The target is an FHA domain-containing protein from Actinomycetes, and the sequence used may represent just one domain of it. The site engaged by the starting design, a 64-residue minibinder, was an exposed β-strand edge beside a largely hydrophobic sheet face and a proline-rich loop. No experiments were involved: all structures and binding effects here are computational predictions.

Target sequence: MSTKAFPPQILPPWVRSLAAGVPEAPEGADPLPPAPPGTMFVLGEEVGWAVPPRPFEILFGRDEDSVNIPLGVKDKHISRVHGRLVCHGREWTMRNEGRLPMLFPGDAMLLTGQERLVQDAYTPVYIGDLSEAVHCLEIRLVGGRRAPGDVRADDETVPPQEHPLSRVERLVLASLAQRYLRALPRAQPMAWRQVADDLRRSPLAVERNWNEGTAARIVAGVRERLSHPDYRPRVEGLLRDEALGEPLGNALNDNLIRALLQSTTLVPQDLEPLGLGEE

Starting binder: MPRIRIRSFTRIEDDDGSVAFQFTYEYLDDRRRPFGALREALRQLLPLLSPYFGESFLEYLLRP

Here is the predicted structure of the unmutated complex.
């Protein structure tokens, strides 16, 4: 018998109060064991779960009475049972049972009826109609690998080599990359007008006459510097290739932002000096 | 880090001795900050989770 399908707001009869303290270890007892690999921590919009690796299912979706993690309760675009996380003893899978795709950093998707193994240490999952609200399910997995969208991708024998940015360059790039730093699906660079507005409002950047051209030139300078033949580590895709034509849309800036995220040069905390982070 | 408050923490034990934990939270302001909410929740729940998951592991999981 499992504890699956518990309504998130109805407590089972054997549940103790939240005031339950840390169990007291007997004198001389061994320390409590660490969480075993495969333990999952998952959080929706109001409800989260911490589950050791054993046969267990976590349902998520709009219908509070049918799922363990309500998500998008007031958003009819979210299916009643939109998906499930299933532990098969030591591995977890996620299945999309809803109408909308599940979106992940790096433009990966899990479409209706598809299933994927949950392998990364941190997996944010976005569900929603892009024209309305986007909902997020956050997953942390003990023993998981570092995700490509994780700004701490440093499993090499050498730490990731950050790209040097001036204070001003960092502010401009953080504003440009807001959607990426917030892990929004289908992230694109911000419009230059919005970047200029952000910088005009920033106490740390107010000493400049910010406009679209100034912001754009600063970013172009970073692309040129990181593309220089003598620069290491080399970053590709930051300049127009005349033999292949100009990349469509914001591709050059998208490539730059992704390189800065992958190298952990830009992190979500870089939004804070702009007043776009917490507080 | 998102500003959140843990509202409830519930230890769930099945007939076979399996243990899972359900918790609920709320944002302390109107901004929605899904990125990092789980990390902050785990940081606040650390004293309650550490007997089952080891304090040193939870601190490792929460490293920046």
């Amino acid at each position: 018998m499992s504890t699956k399908a518990f309504p998130p707001q109805i407590l089972p009869p054997w549940v103790r109060s939240l005031a339950a303290g840390v169990p007291e270890a007997p004198e001389g007892a061994d320390p409590l064991p660490p969480a075993p690999p495969g333990t999952m921590f998952v959080l929706g919009e109001e409800v989260g779960w911490a589950v050791p690796p054993r046969p267990f299912e976590i349902l998520f979706g709009r219908d509070e009475d049918s799922v363990n993690i309500p998500l998008g309760v007031k958003d009819k675009h979210i299916s009643r049972v939109h998906g499930r996380l299933v532990c098969h003893g030591r591995e977890w899978t996620m299945r999309n049972e809803g109408r909308l795709p599940m979106l992940f950093p790096g433009d990966a998707m899990l479409l209706t009826g598809q299933e994927r193994l949950v392998q990364d240490a941190y997996t944010p999952v976005y569900i929603g109609d892009l024209s309305e609200a986007v909902h997020c399910l956050e997953i942390r997995l003990v023993g998981g690998r570092r995700a490509p969208g994780d700004v701490r991708a440093d499993d090499e024998t050498v730490p990731p080599q950050e790209h040097p940015l001036s204070r001003v360059e960092r502010l401009v790039l953080a504003s440009l990359a807001q959607r990426y730093l917030r892990a929004l699906p289908r992230a694109q660079p911000m419009a230059w007008r919005q970047v200029a507005d952000d910088l005009r409002r920033s106490p740390l950047a107010v000493e400049r006459n910010w406009n679209e051209g100034t912001a754009a030139r600063i970013v172009a300078g970073v692309r040129e510097r990181l593309s220089h033949p003598d620069y290491r580590p080399r970053v590709e895709g930051l300049l127009r290739d005349e033999a292949l034509g100009e990349p469509l849309g914001n591709a050059l800036n998208d490539n730059l932002i992704r390189a800065l995220l992958q190298s952990t040069t830009l992190v979500p905390q870089d939004l804070e000096p702009l007043g776009l982070g917490e507080e | 880090m998102p500003r959140i408050r843990i509202r409830s923490f519930t230890r769930i034990e099945d007939d076979d001795g399996s243990v899972a934990f359900q918790f609920t939270y709320e944002y302390l302001d109107d901004r929605r900050r899904p990125f990092g909410a789980l990390r902050e929740a785990l940081r606040q729940l650390l004293p309650l989770l550490s007997p089952y998951f080891g304090e040193s592991f939870l601190e490792y999981l929460l490293r920046p």

The binder's second strand paired with the target's backbone at Glu46, Gly48 and Ala50. The start of its first helix hydrogen-bonded to target Glu138, and its Phe53 lay near target Ala35 and Phe41. Each step was compared with the baseline, the best design up to that point. All substitutions were in the binder.

## Step 1: positions 31 and 35

The loop substitutions p.Arg31Ser and p.Phe35Pro left predicted binding about the same, and the baseline stayed. Position 31 had no stable target contact with either residue. Phe35 had grazed target Glu138; in a shifted pose, proline also brushed Tyr122, Tyr126 and Cys136, all only lightly.

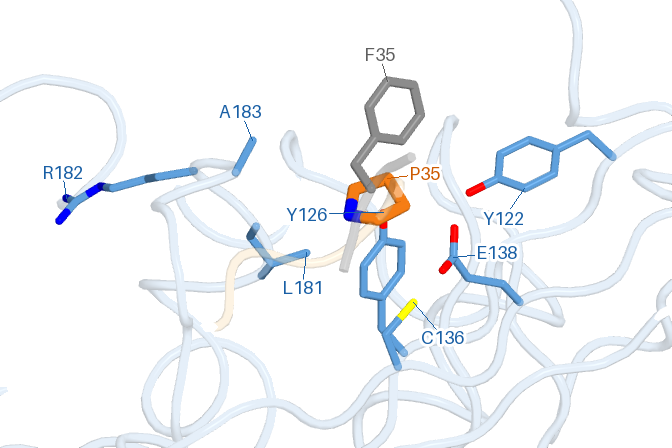
The p.Phe35Pro substitution near target Tyr122, Tyr126, Cys136 and Glu138, with the old side chain gray, the new one orange and target residues blue. Here and below, any dashes link polar atoms that lie close in one sampled model; a bond that most other predictions lack is treated as absent in the text.

## Step 2: positions 22, 53 and 64

Together, p.Gln22Val, p.Phe53Leu and p.Pro64Ile were predicted to impair binding severely and were dropped. The variant could not be placed reliably. Gln22, on the second strand, had rested against target Val47 and Trp49, while loop residue Phe53 had touched Ala35, Thr39, Phe41, Ala50 and Pro52. Terminal Pro64 had no lasting contact. Smaller side chains at 22 and 53 may have covered less surface.

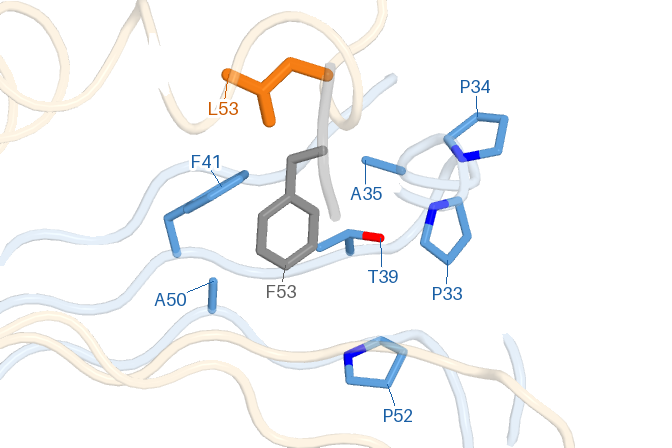
The p.Phe53Leu substitution beside target Ala35, Thr39, Phe41, Ala50 and Pro52.

## Step 3: positions 9, 11 and 23

The combination of p.Phe9Ile, p.Arg11Val and p.Phe23Asn scored far below the baseline and was discarded. Its binding mode was uncertain. On the first strand, Phe9 had made no steady contact and Arg11 only skimmed target Trp14 and Val15. Phe23, however, had lain against target Leu43, Gly48 and Trp49, a nonpolar patch probably ill suited to a small amide.

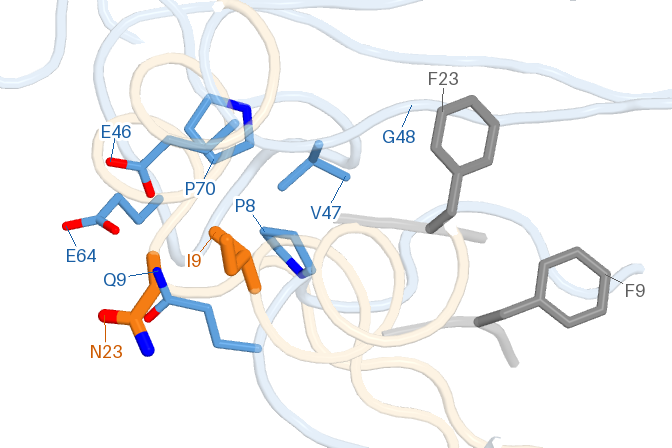
The p.Phe23Asn and p.Phe9Ile substitutions overlaid on the earlier pose, near target Glu46, Val47 and Gly48.

## Step 4: position 31

With p.Arg31Asn, the modelled interaction was essentially unchanged, so the baseline stood. Neither loop residue engaged the target consistently, suggesting that this charge mattered little. The pose moved, and binder Phe53 lost touch with target Phe41 at no evident cost.

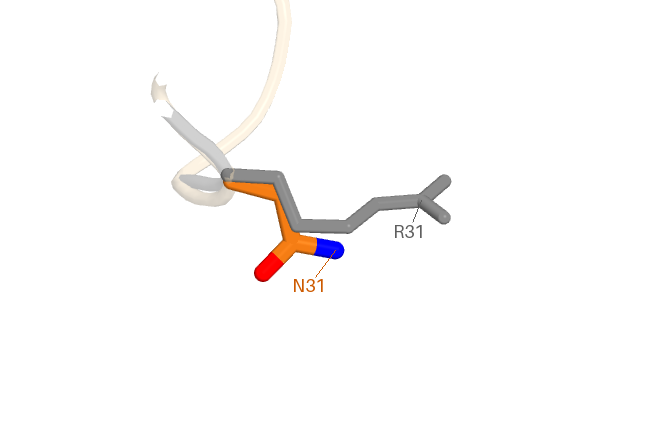
The p.Arg31Asn substitution, with the old binder overlaid on the new pose and no target residue close enough to draw.

## Step 5: positions 13, 33 and 37

Predicted binding was weaker with p.Glu13Gln, p.Arg33Lys and p.Ala37Glu, which were not kept. No trustworthy pose emerged. Strand residue Glu13 and loop residue Arg33 had lacked stable contacts, but Ala37, at the start of the first helix, had bonded through its backbone to target Glu138. A second carboxylate there might repel that partner.

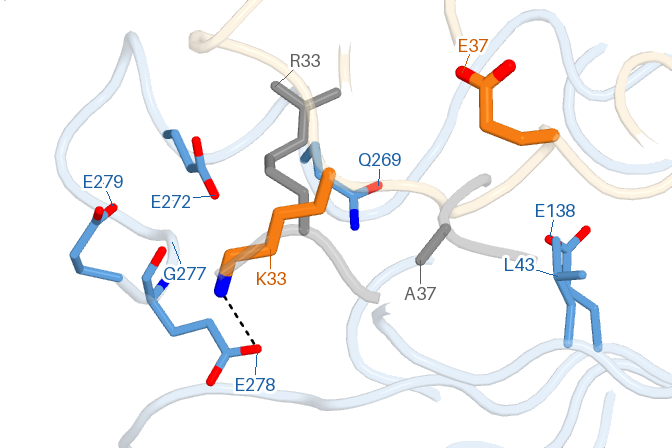
The p.Arg33Lys and p.Ala37Glu substitutions, with target residues including Leu43 and Glu138.

## Step 6: positions 7, 12 and 53

The set p.Arg7Gly, p.Ile12Lys and p.Phe53Tyr was computed to be highly unfavorable and was rejected. Its placement was unresolved. Arg7 had no persistent contact, though glycine can destabilize a strand. Lysine put a charge where Ile12 had met target Trp49, and tyrosine added a hydroxyl to the ring near target Phe41. Their effects could not be separated.

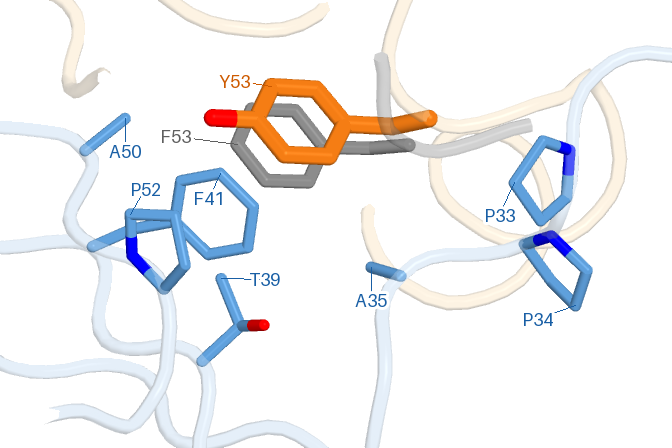
The p.Phe53Tyr substitution overlaid on the earlier pose, near target Ala35, Phe41 and Pro52.

## Step 7: positions 21, 50 and 53

Introducing p.Phe21Met, p.Ser50Gly and p.Phe53Arg made the modelled interaction much weaker, and none was retained. The complex was too uncertain to interpret. Phe21 had paired with and leaned against target Ala50, while Ser50, in the first helix, had grazed Leu32. Glycine may have loosened that helix, and arginine brought charge into the mostly nonpolar surroundings of position 53.

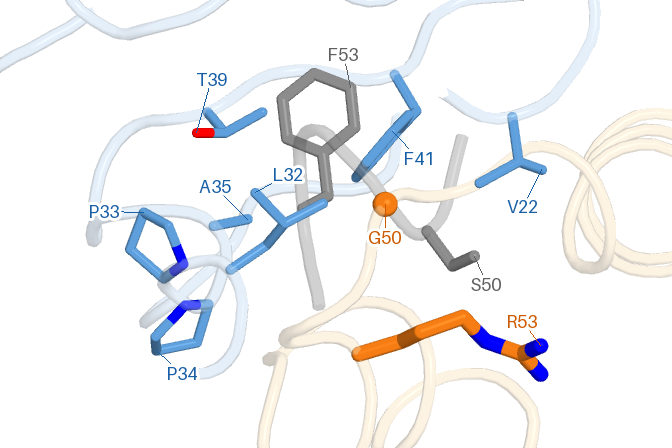
The p.Phe53Arg and p.Ser50Gly substitutions overlaid on the earlier pose, near target Leu32, Ala35 and Phe41.

## Step 8: position 50

On its own, p.Ser50Glu scored about level with the baseline and did not replace it. The faint contact with target Leu32 disappeared. As the pose shifted, binder Phe57 reached target Pro34, and binder Phe53 left Phe41 and Ala50. This helix position appeared peripheral enough to accept a charge.

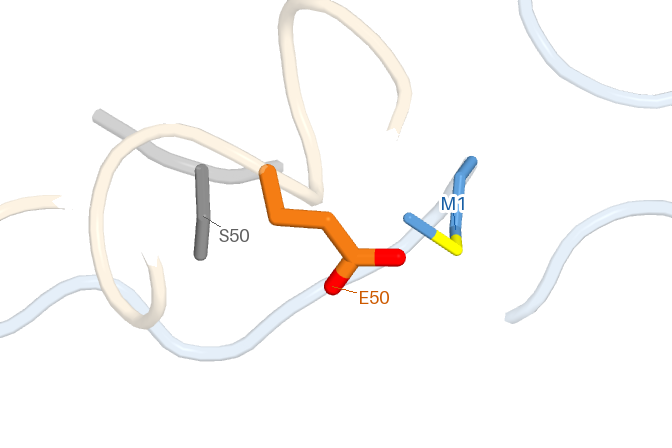
The p.Ser50Glu substitution with target Met1.

## Step 9: positions 36 and 38

The pair p.Gly36Ala and p.Leu38Ile was predicted to impair binding and was set aside. It gave no dependable pose. Both original residues had backbone hydrogen bonds to target Glu138, and Leu38 had nestled among Phe41, Val42, Leu43, Ile139 and Arg140. An added methyl just before the helix, or β-branching within it, could have disturbed this close fit.

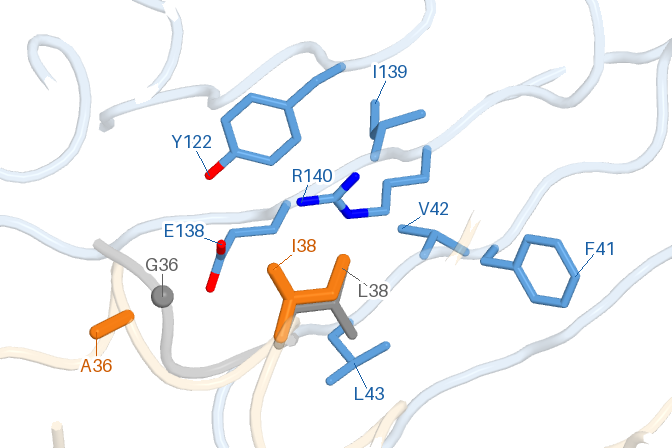
The p.Leu38Ile and p.Gly36Ala substitutions beside target Phe41, Leu43, Glu138 and Arg140.

## Step 10: positions 9, 20 and 25

Predicted binding was far weaker with p.Phe9His, p.Ala20Tyr and p.Tyr25Arg, so the baseline remained. The variant's position was poorly defined. On the second strand, Ala20 had faced target Trp49 and Phe56, where tyrosine may be too bulky. Tyr25 had touched target Leu43, Glu45 and Glu46, and arginine might cover the leucine poorly despite the nearby acids. Replacing Phe9 could have affected the binder's own fold.

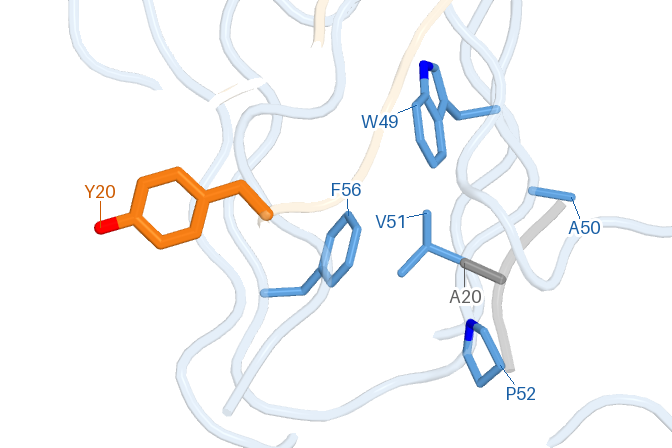
The p.Ala20Tyr substitution overlaid on the earlier pose, near target Trp49, Pro52 and Phe56.

## Step 11: positions 13 and 24

The strand substitutions p.Glu13Asp and p.Thr24Glu were computed to be unfavorable and were not adopted. No reliable arrangement was found. Glu13 had no steady partner, and Thr24 had only brushed target Glu46 and Val47, so lost contacts explain little. Repulsion from Glu46 is possible, as is poorer strand formation by the new residues.

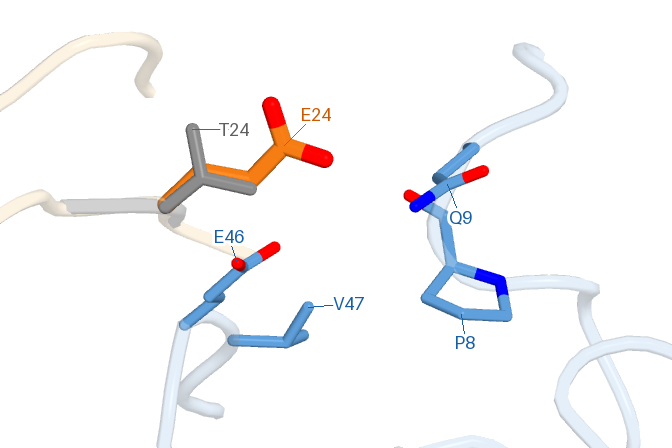
The p.Thr24Glu substitution overlaid on the earlier pose, near target Glu46 and Val47.

## Step 12: position 23

The single substitution p.Phe23His scored far below the baseline and was dropped. The binder could no longer be positioned with confidence. Histidine kept a ring, but a smaller, more polar one, where phenylalanine had met target Leu43, Gly48 and Trp49. This isolated result, consistent with the asparagine in step 3, suggested a need for hydrophobic bulk.

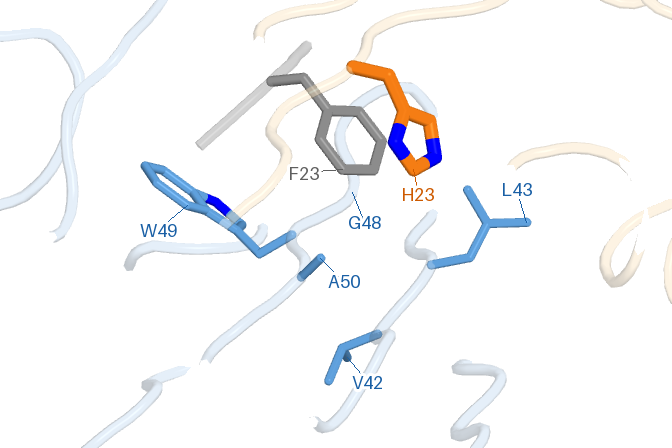
The p.Phe23His substitution beside target Leu43, Gly48 and Trp49.

## Step 13: positions 11, 15 and 53

Together, p.Arg11Ala, p.Asp15Glu and p.Phe53Tyr were predicted to improve binding and became the baseline. In a shifted pose, Ala11 settled against target Leu18, whereas arginine had merely skimmed Trp14 and Val15. Loop position 15 still had no stable contact. Tyr53 retained contact with target Ala35 and Phe41 but lost its other partners and its backbone hydrogen bond to Ala35. Binder Phe57 moved from target Phe41 to Pro34.

No single substitution could be credited. Tyrosine was evidently tolerated here, so the loss in step 6 more likely involved its companions.

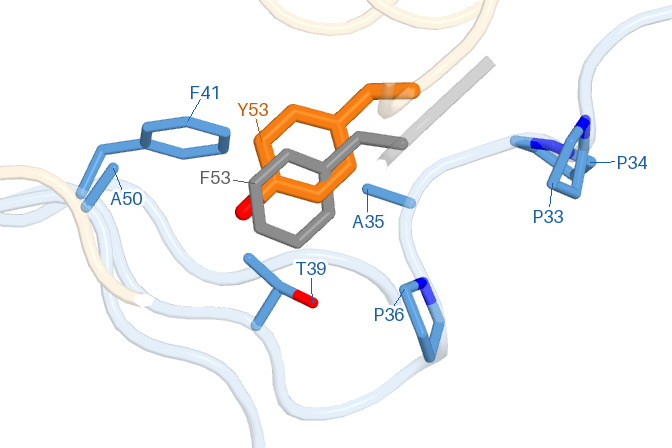
The p.Phe53Tyr substitution near target Pro34, Ala35 and Phe41.

## Step 14: position 54

With p.Gly54Ser, the modelled interaction became stronger, and serine was carried forward. Glycine had lightly touched target Leu32 and Pro33; serine formed a main-chain hydrogen bond with Pro33. Because that bond did not use the hydroxyl, serine may have helped by restricting a flexible loop. The pose also shifted: binder Tyr60 bonded to the backbone of target Gly143, and binder Tyr53 left Phe41.

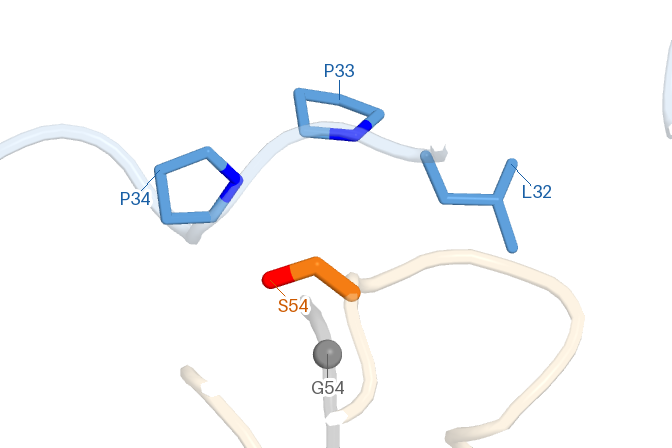
The p.Gly54Ser substitution beside target Leu32, Pro33 and Pro34.

## Step 15: positions 10, 20 and 25

The strand substitutions p.Thr10Glu, p.Ala20Ile and p.Tyr25Ile were computed to be favorable and were all kept. Position 10 traded a slight contact with target Ala5 for one with Ser17. Ala20 had by then been touching target Val51, whereas isoleucine reached Trp49, Pro52 and Phe56. Ile25 gave up tyrosine's hydrogen bonds to the Gly44 and Glu45 backbone but preserved the Leu43 contact and the pairing with Glu46. Isoleucine suits both strands and nonpolar surfaces, which may explain the joint gain.

In the adjusted pose, binder Asp14 formed a salt bridge with target Arg54, and binder Thr24 met Val47. Binder Arg31 approached the like-charged Arg170, while the Ile12 contact with target Trp49 and the Tyr60 bond to Gly143 were lost.

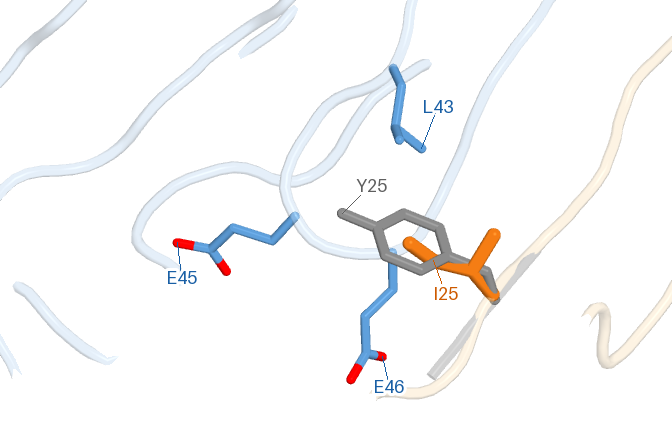
The p.Tyr25Ile substitution near target Leu43, Glu45 and Glu46, with the old binder overlaid on the new pose.

## Step 16: positions 12 and 19

Predicted binding was stronger with p.Ile12Phe and p.Val19Pro, and both were retained. Ile12 had touched only target Val15; the larger ring spread across Leu11, Val15, Arg16 and Ser17. Position 19, on the second strand, kept its light contact with target Ala50 and Pro52. The ring's wider coverage is a plausible cause, though proline may have helped shape the hairpin.

As the pose shifted, binder Glu13 met target Leu18, binder Ser18 bonded to Arg54, and binder Tyr60 regained Gly143. Binder Arg31 moved away from target Arg170 and Asp270, and binder Arg33 left Glu162.

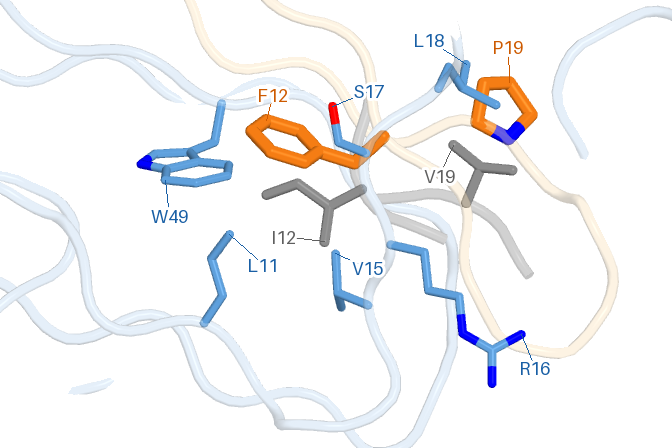
The p.Ile12Phe and p.Val19Pro substitutions near target Leu11, Val15, Arg16 and Ser17.

## The resulting design

The best design combined the substitutions from steps 13 to 16. It was predicted to bind far more strongly than the starting binder, with a confidently modelled interface.

Final binder: MPRIRIRSFEAFEDEDGSPIFQFTIEYLDDRRRPFGALREALRQLLPLLSPYYSESFLEYLLRP

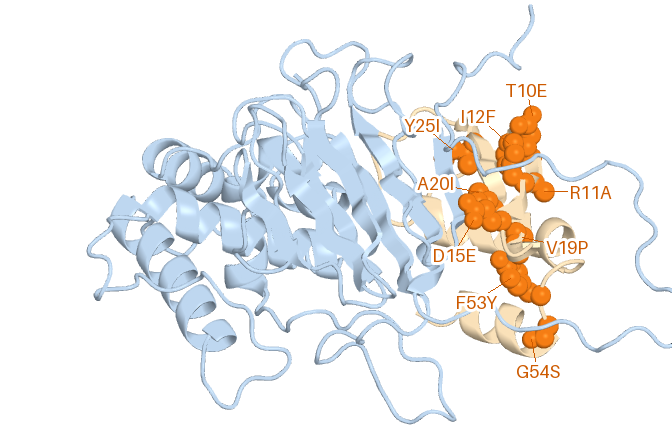
The whole final complex, with the target pale blue, the binder pale orange and side chains that differ from the start as orange spheres.

## What the target asks of a binder

The predictions favor backbone pairing along both binder strands: positions 21, 23 and 25 with target Ala50, Gly48 and Glu46, and positions 11 and 13 with Leu18 and Arg16. Phenylalanine at 23 was the best-supported side-chain requirement. The favored combinations also had alanine at 11, phenylalanine at 12 and isoleucine at 20 and 25. Binder Asp14, Asp16 and Ser18 provided acidic or polar partners for target Arg54.

Elsewhere, the models favor keeping binder Gly36, Ala37 and Leu38, whose backbone bonded to target Glu138, and an aromatic residue at 53 followed by serine along the target's Pro33–Ala35 loop. Binder Leu42, Phe57 and Leu61 covered target Phe41, although they were never varied. Positions 31 and 50 tolerated the polar replacements tried singly.

Above all, the predictions argue against a polar residue at 23. With less certainty, since each came in a group, they disfavor lysine at 12, tyrosine at 20, arginine at 25 or 53, leucine at 53, and glutamate at 24 or 37, close to the target's own acids.